A surface built from helices, with aliphatic side chains lying among charged ones, poses a double problem for a binder: it has to cover the hydrocarbon without leaving nearby charges stripped of water and unpaired. The site examined here was such a surface, on the head completion adaptor from Schizotequatrovirus, and the binder was a 126-residue nanobody. Every structure and outcome described here was computed, and none was measured.

Target sequence: MDIGTLTALCERAALLSVHLPVEKRDRCLSMIDVLLANSYWPDLKIGGWLEHIITVCIENGITTIDAEREFSRPIKHAYYRSIGLEPPVTIDLSRAP

Starting nanobody: EVQLVESGGGLVQPGGSLRLSCAASGRTISTLTNAWYRQAPGKGRELVAGITTSGYTTYADSVKGRFTISRDNAKNTLYLQMNSLRPEDTAVYYCVAAEPRGIGRLLSGNGAAGYWGQGTLVTVSS

Predicted complex (target, then binder):
Amino acid sequence: MDIGTLTALCERAALLSVHLPVEKRDRCLSMIDVLLANSYWPDLKIGGWLEHIITVCIENGITTIDAEREFSRPIKHAYYRSIGLEPPVTIDLSRAP
Amino acid sequence: EVQLVESGGGLVQPGGSLRLSCAASGRTISTLTNAWYRQAPGKGRELVAGITTSGYTTYADSVKGRFTISRDNAKNTLYLQMNSLRPEDTAVYYCVAAEPRGIGRLLSGNGAAGYWGQGTLVTVSS
Repeated sequence: MDIGTLTALCERAALLSVHLPVEKRDRCLSMIDVLLANSYWPDLKIGGWLEHIITVCIENGITTIDAEREFSRPIKHAYYRSIGLEPPVTIDLSRAP
Repeated sequence: EVQLVESGGGLVQPGGSLRLSCAASGRTISTLTNAWYRQAPGKGRELVAGITTSGYTTYADSVKGRFTISRDNAKNTLYLQMNSLRPEDTAVYYCVAAEPRGIGRLLSGNGAAGYWGQGTLVTVSS
């Protein structure tokens, strides 16, 4: 993943993670530092870790997040571009072709 | 080699306001994640507020709505505006900065990651 894109996503995820209970906070912040050290990982792997962190945040009552706009969409745009494609204009992630 | 110098601490009555300043040198503050930490007597260090390279902010629940983190890039200075101060806000306040790669350690308060000022004392007492 482009380091600029990764850094922006990780910074935002870190600011959300500080509001988690201590054990979950420390785990998610540790995962973020690992992501920042491994920008060369496949974009789907990086995206999976970020989606996990965001899911933990939402499950623990962090409700001020626009997960689609702030995370899911940028992660998908990064993935489609890594395989030489343009992201779809209208995205239905959970539906059949 | 980033150097951080805090100022603006002092004695203030409950309900009062203070503005803390943190003058940075050696590096442009906007290229770093910046934070304010505090440490009350006999307590561990606590994150008060953070601001990322992209300008996103976060606040501890105990200060949200009362404190505001900001920075002035032209002056290379980080600020903490503290309003509606309470006796439990009494602490030494630290300016902290870290490389983006160190944000997880900075925000968890773990280890020596990042650059720390020497602190400024805020006492809220009648």

Residues were numbered sequentially along each chain, with no antibody numbering scheme. In the starting model, CDR2 lay against target Glu11, Arg12, Leu15, Val18 and His19, while CDR3 reached target Glu11, Ala14, Val18, Leu29 and Asp33. Each step made a substitution in the baseline, the best design up to that point.

Step 1 was T58A, in CDR2. Binder Thr58 rested against target Leu15 and Val18 and hydrogen-bonded to His19 and the Leu15 backbone. The substitution was predicted to be neutral and was not kept. Alanine retained only the Leu15 contact, which suggested that the threonine's hydrogen bonds gave little net benefit in the starting design.

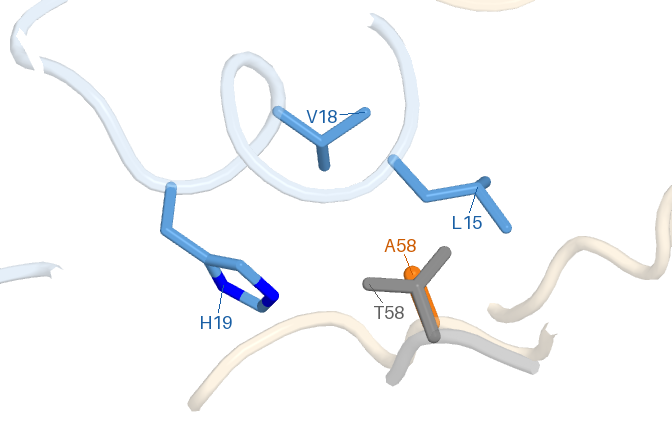
T58A beside target Leu15, Val18 and His19, with the old side chain in gray, the new one in orange and target residues in blue. Here and below, any dashes link polar atoms that lie close in one sampled model; some don't hold up in repeat predictions, and the text doesn't count them.

Step 2, R105Q, changed a CDR3 arginine whose backbone hydrogen-bonded to target Asp33. Predicted binding was essentially unchanged, and the baseline stood. Glutamine made the same bond, as might be expected of an interaction that used the main chain.

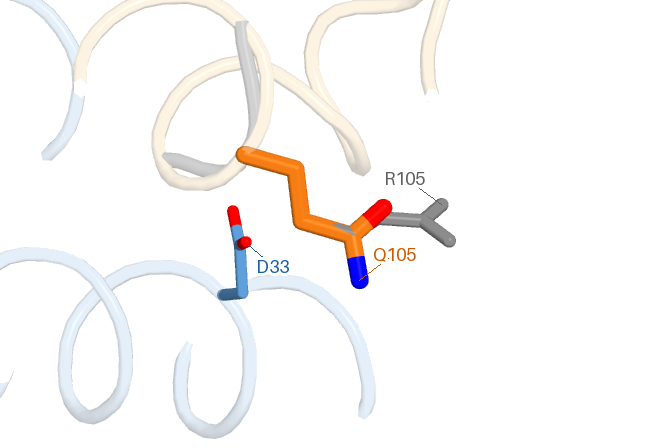
R105Q shown with target Asp33.

Step 3 introduced G109S at a CDR3 glycine that had no consistent contact with the target. Predicted binding was greatly improved, and this design became the baseline. Ser109 hydrogen-bonded to target Asp26 through both its backbone and its side chain, and the backbones of binder Leu107 and Ser108 gained bonds to target Arg25. A small hydroxyl beside a backbone amide is well suited to holding a carboxylate, and this anchor probably settled the neighboring stretch of loop against the helix.

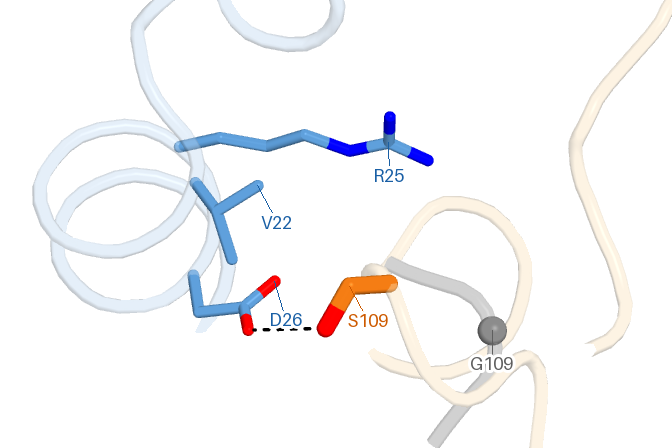
G109S near target Val22, Arg25 and Asp26, with the old binder laid onto the new pose.

In step 4, G104W replaced the CDR3 glycine whose backbone bonded to target Asp33. The variant scored far below the baseline and was dropped. It could not be placed reliably on the target, so its contacts were unknown. One plausible reading was that the loop passed too close to the helix to accommodate an indole ring.

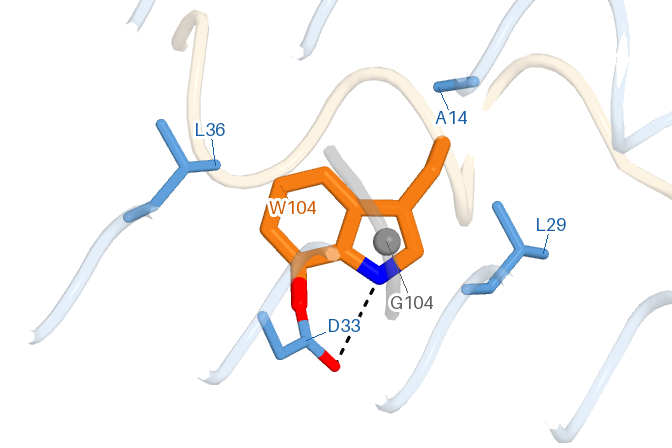
G104W with target Ala14, Leu29, Asp33 and Leu36.

Step 5, Y56F, removed the hydroxyl from a CDR2 tyrosine that leaned on target Arg12 in the baseline. The change was predicted to be neutral and was not carried forward. The phenylalanine ring lay against target Leu15 instead, so neither the hydroxyl nor the ring's particular partner appeared to matter much.

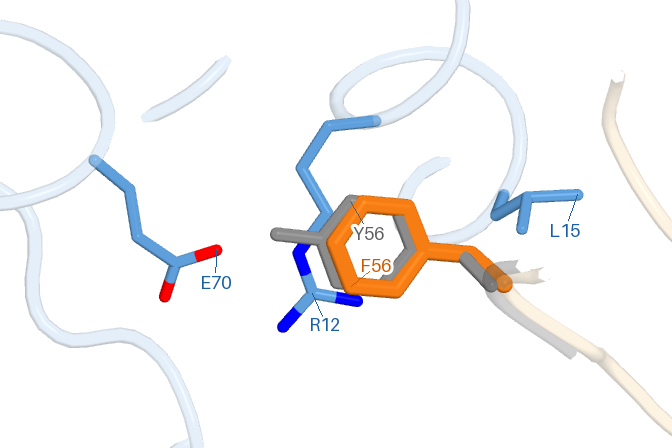
Y56F among target Arg12, Leu15 and Glu70.

Step 6 made S108D in CDR3, where the serine's backbone had bonded to target Arg25. This was a poorer predicted binder, and serine stayed. Asp108 touched target Asp26 and Leu29 but lacked the Arg25 bond, and binder Thr58 lost its contact with target Val18. Bringing a carboxylate up to Asp26 may have caused enough repulsion to shift the binder.

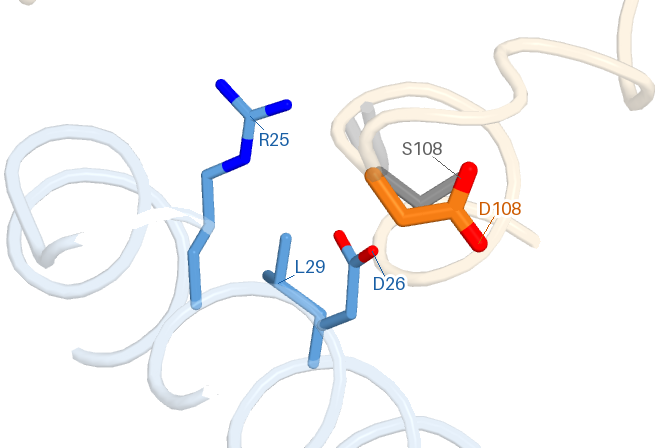
S108D alongside target Arg25, Asp26 and Leu29.

Step 7 was S109I, at the serine that held target Asp26 by backbone and hydroxyl. The substitution was predicted to be strongly deleterious and was discarded. Isoleucine kept the backbone bond but offered the carboxylate only hydrocarbon in place of the hydroxyl, and the bond from binder Ser108 to target Arg25 disappeared. The side-chain hydrogen bond therefore seemed to be an important part of the anchor.

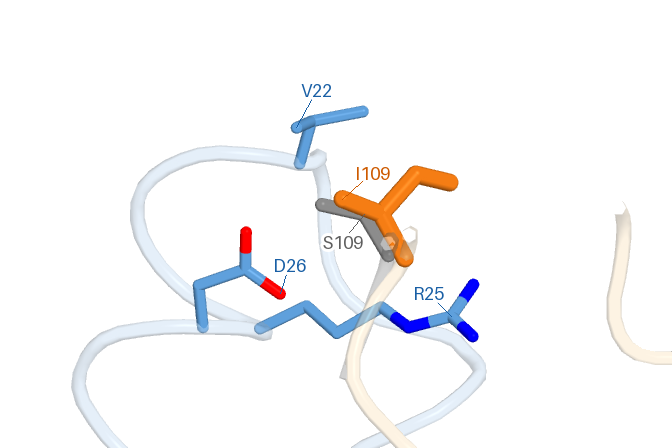
S109I with target Val22, Arg25 and Asp26.

In step 8, G104N put a modest polar side chain on the glycine that bonded through its backbone to target Asp33. Predicted binding was sharply reduced, and glycine was retained. No trustworthy arrangement of the complex emerged. Since asparagine fared like tryptophan, the position probably needed either the absence of a side chain or a backbone conformation that glycine adopts most easily.

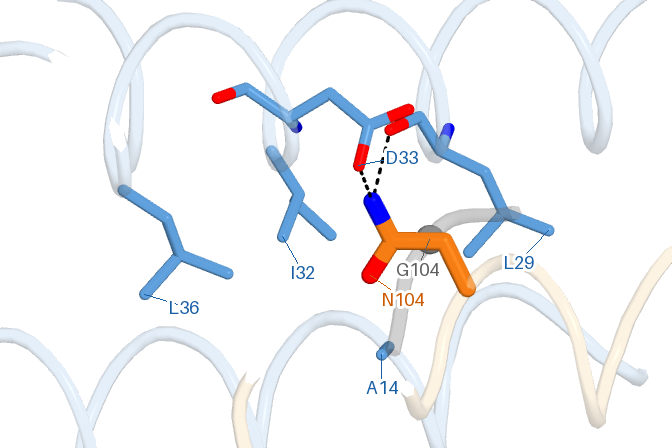
G104N amid target Ala14, Leu29, Ile32, Asp33 and Leu36.

Step 9, T58I, altered the threonine that touched target Leu15 and Val18 and bonded to His19 and the Leu15 backbone. The result was a much poorer predicted binder, which was set aside. Isoleucine contacted all three residues but formed no hydrogen bonds. Alanine had lost those bonds harmlessly, although in the starting design, so the likelier cause was extra nonpolar bulk pressed against polar groups.

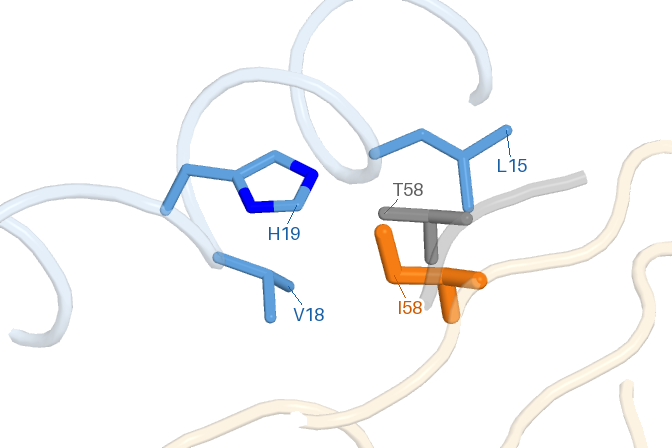
T58I next to target Leu15, Val18 and His19.

Step 10 tested S109D, exchanging the hydroxyl that bonded to target Asp26 for a carboxylate. It was predicted to diminish binding severely and was not kept. Asp109 had no stable contact with the target. Binder Leu107 and Ser108 lost their bonds to target Arg25, and a salt bridge that binder Arg105 made with target Asp33 in the baseline also went. Repulsion from Asp26 probably dislodged this part of the loop.

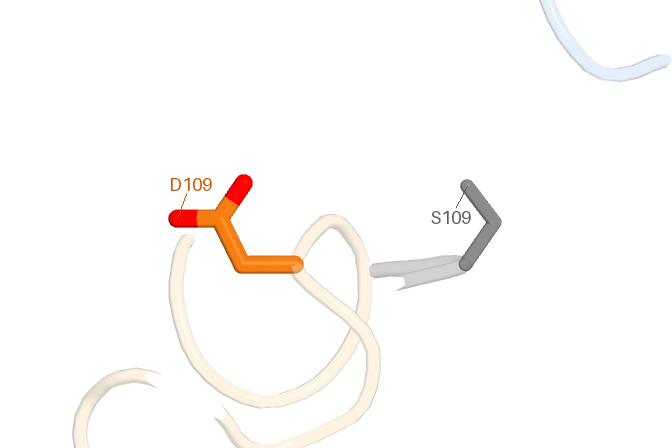
S109D with the old binder laid onto the new pose and no target residue near enough to draw.

Step 11 was T53V, at a CDR2 threonine that touched and hydrogen-bonded to target Glu11. The variant scored about level with the baseline, which remained in place. Valine, similar in shape but without a hydroxyl, only grazed Glu11. The bond may have been dispensable because neighbors such as binder Ser54 could still serve that carboxylate.

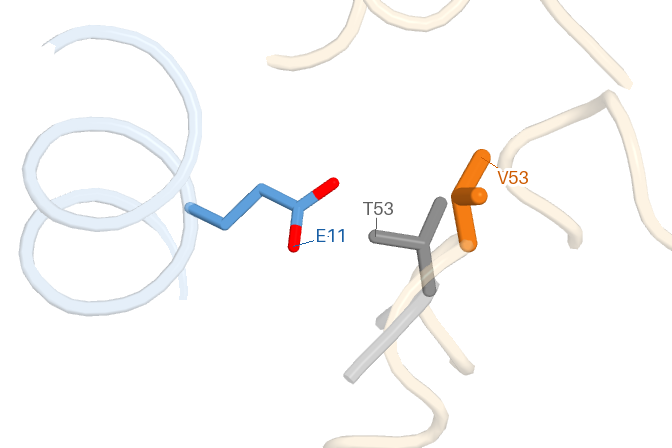
T53V shown with target Glu11.

In step 12, Y56G removed the whole side chain of the tyrosine lying against target Arg12. The substitution was predicted to boost binding, and it joined G109S in a new baseline. Gly56 made only glancing contact with target Leu15, so its contacts did not explain the gain. Shedding the ring, which phenylalanine had preserved, may have let CDR2 sit more comfortably.

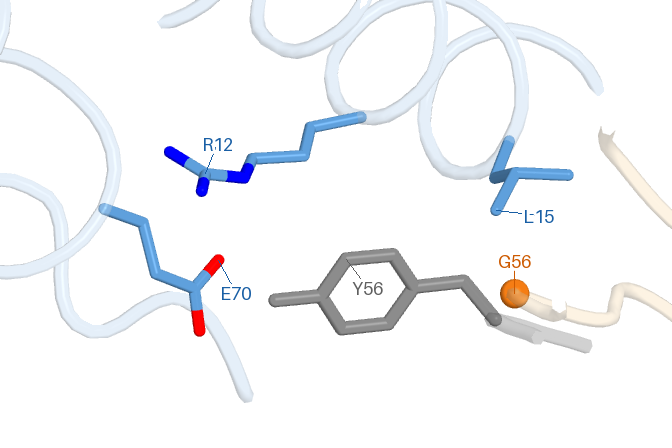
Y56G with target Arg12, Leu15 and Glu70.

Step 13, A112S, added a hydroxyl to a CDR3 alanine with no persistent target contact. Predicted binding was about the same, and alanine stayed. Serine found no partner on the target either, consistent with a position outside the interface.

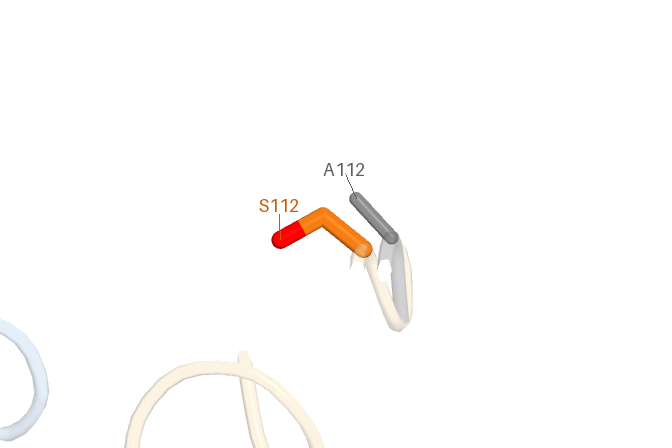
A112S, with no target residue close enough to be drawn.

Step 14 made T58F. In this baseline, the threonine touched target Leu15 and still bonded to its backbone and to His19. The variant scored below the baseline and was dropped. Phenylalanine lay against target Leu15 and Val18 without either hydrogen bond. As with isoleucine, a larger nonpolar group seemed ill suited to this partly polar spot, though size alone did not explain why the ring cost less.

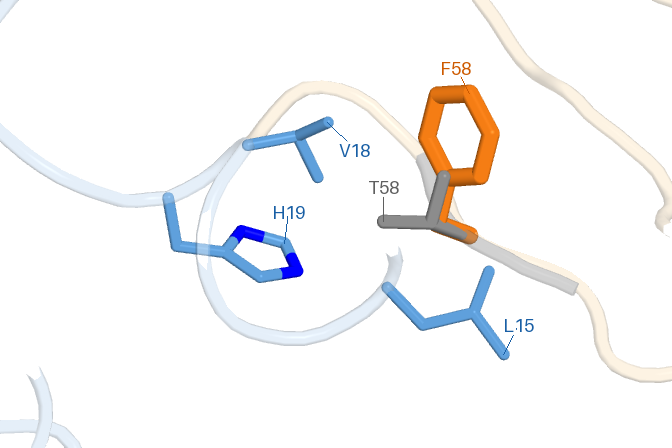
T58F beside target Leu15, Val18 and His19.

Step 15 was L107F, at the CDR3 leucine that nestled among target Ala14, Val18 and Leu29 while its backbone bonded to Arg25. The exchange was predicted to be neutral, so leucine was retained. Phenylalanine preserved all of these interactions and also reached target Leu15. The hydrophobic patch apparently had room for a ring but offered no clear reward for it.

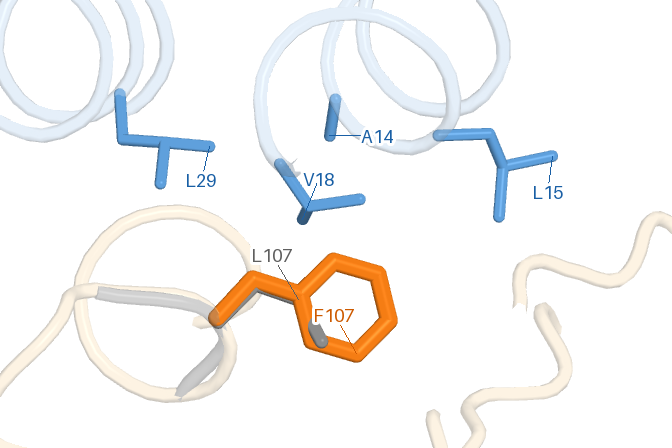
L107F among target Ala14, Leu15, Val18 and Leu29.

In step 16, G104Y placed a phenol on the glycine whose main chain bonded to target Asp33. Predicted binding was greatly reduced, and the baseline held. The model again gave no dependable placement of the binder. Tyrosine thus matched tryptophan and asparagine, strengthening the inference that this point in the loop relied on glycine's small size or flexibility.

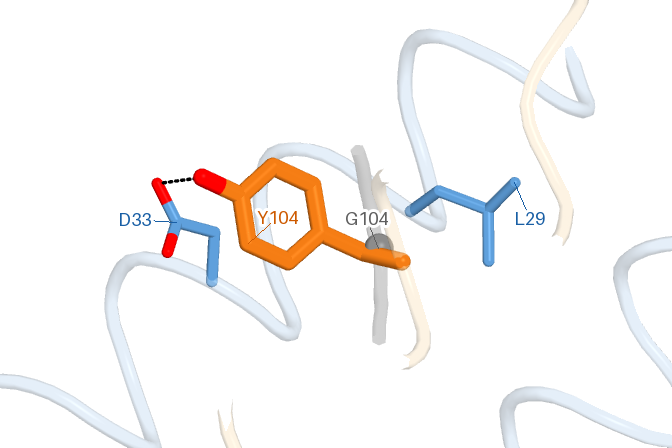
G104Y with target Leu29 and Asp33.

Step 17, S109Y, replaced the serine bonded to target Asp26 with a much larger hydroxyl-bearing residue. It was predicted to be highly deleterious and was discarded. Tyrosine lay against target Val22 and Arg25 with no bond to Asp26, and binder Leu107 lost its backbone bond to Arg25. A hydroxyl seemed useful here only when held close to the main chain.

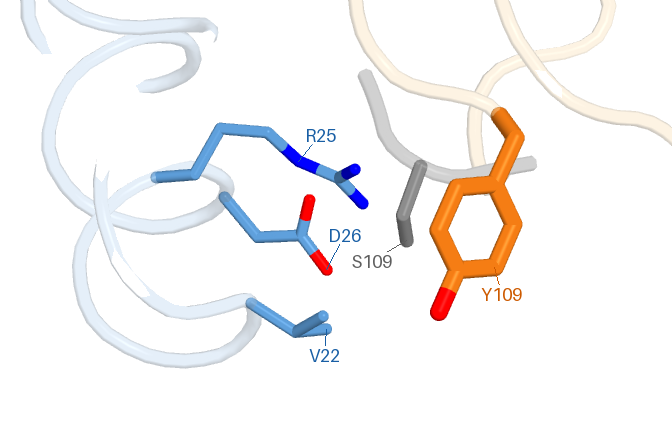
S109Y near target Val22, Arg25 and Asp26.

Step 18 introduced I103R at a CDR3 isoleucine that sat against target Glu11 and Ala14. The variant was a far poorer predicted binder and was not kept. Its position on the target was too uncertain for contacts to be assigned. Although arginine could in principle pair with Glu11, the spot may have required compact hydrocarbon against Ala14 and the glutamate's aliphatic stem.

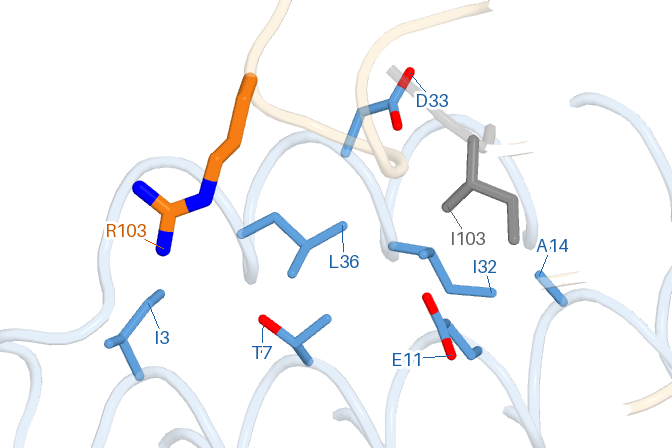
I103R laid onto the earlier design's pose, with target Ile3, Thr7, Glu11, Ala14, Ile32, Asp33 and Leu36.

The best design overall was Y56G/G109S, the baseline set in step 12. It was a far better predicted binder than the starting nanobody, and its interface was modelled with confidence.

Final nanobody: EVQLVESGGGLVQPGGSLRLSCAASGRTISTLTNAWYRQAPGKGRELVAGITTSGGTTYADSVKGRFTISRDNAKNTLYLQMNSLRPEDTAVYYCVAAEPRGIGRLLSSNGAAGYWGQGTLVTVSS

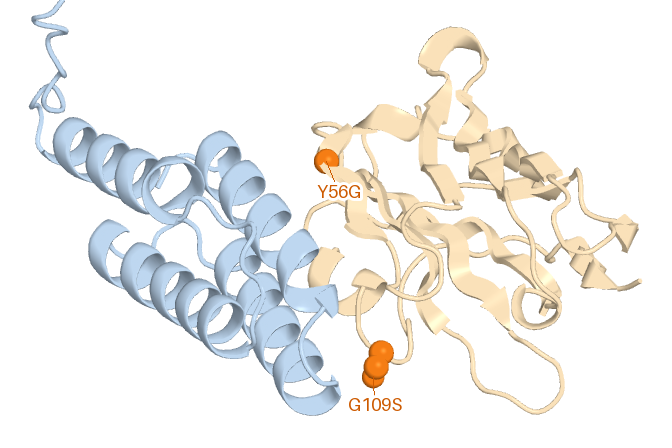
The whole final complex, with the target in pale blue, the binder in pale orange and the Y56G/G109S positions as orange spheres.

Taken together, the predictions favored a CDR3 that covered the target's hydrophobic patch and fastened its own backbone to the surrounding charges. Binder position 109 called for a small hydrogen-bond donor, serine, at target Asp26, accompanied by backbone bonds from binder 107 and 108 to target Arg25. Glycine was favored at binder 104, against target Asp33. Leucine or phenylalanine served at binder 107 over target Ala14, Val18 and Leu29, and isoleucine was much preferred to arginine at 103. Binder Arg105 formed a salt bridge with Asp33 in the final model, but its replacement was tested only before that bridge appeared.

In CDR2, binder Thr52, Thr53 and Ser54 supplied hydrogen bonds to target Glu11, though the Thr53 hydroxyl appeared expendable. The predictions favored glycine over an aromatic ring at binder 56 and a small residue such as threonine at 58. Framework Leu47 and Asp61 met target Val18 and His19, respectively, but were never varied. The substitutions to avoid, by these predictions, were replacing the glycine at binder 104, putting acids at 108 or 109 near target Asp26, adding bulk at 58 or 109, and placing a long charged side chain at 103.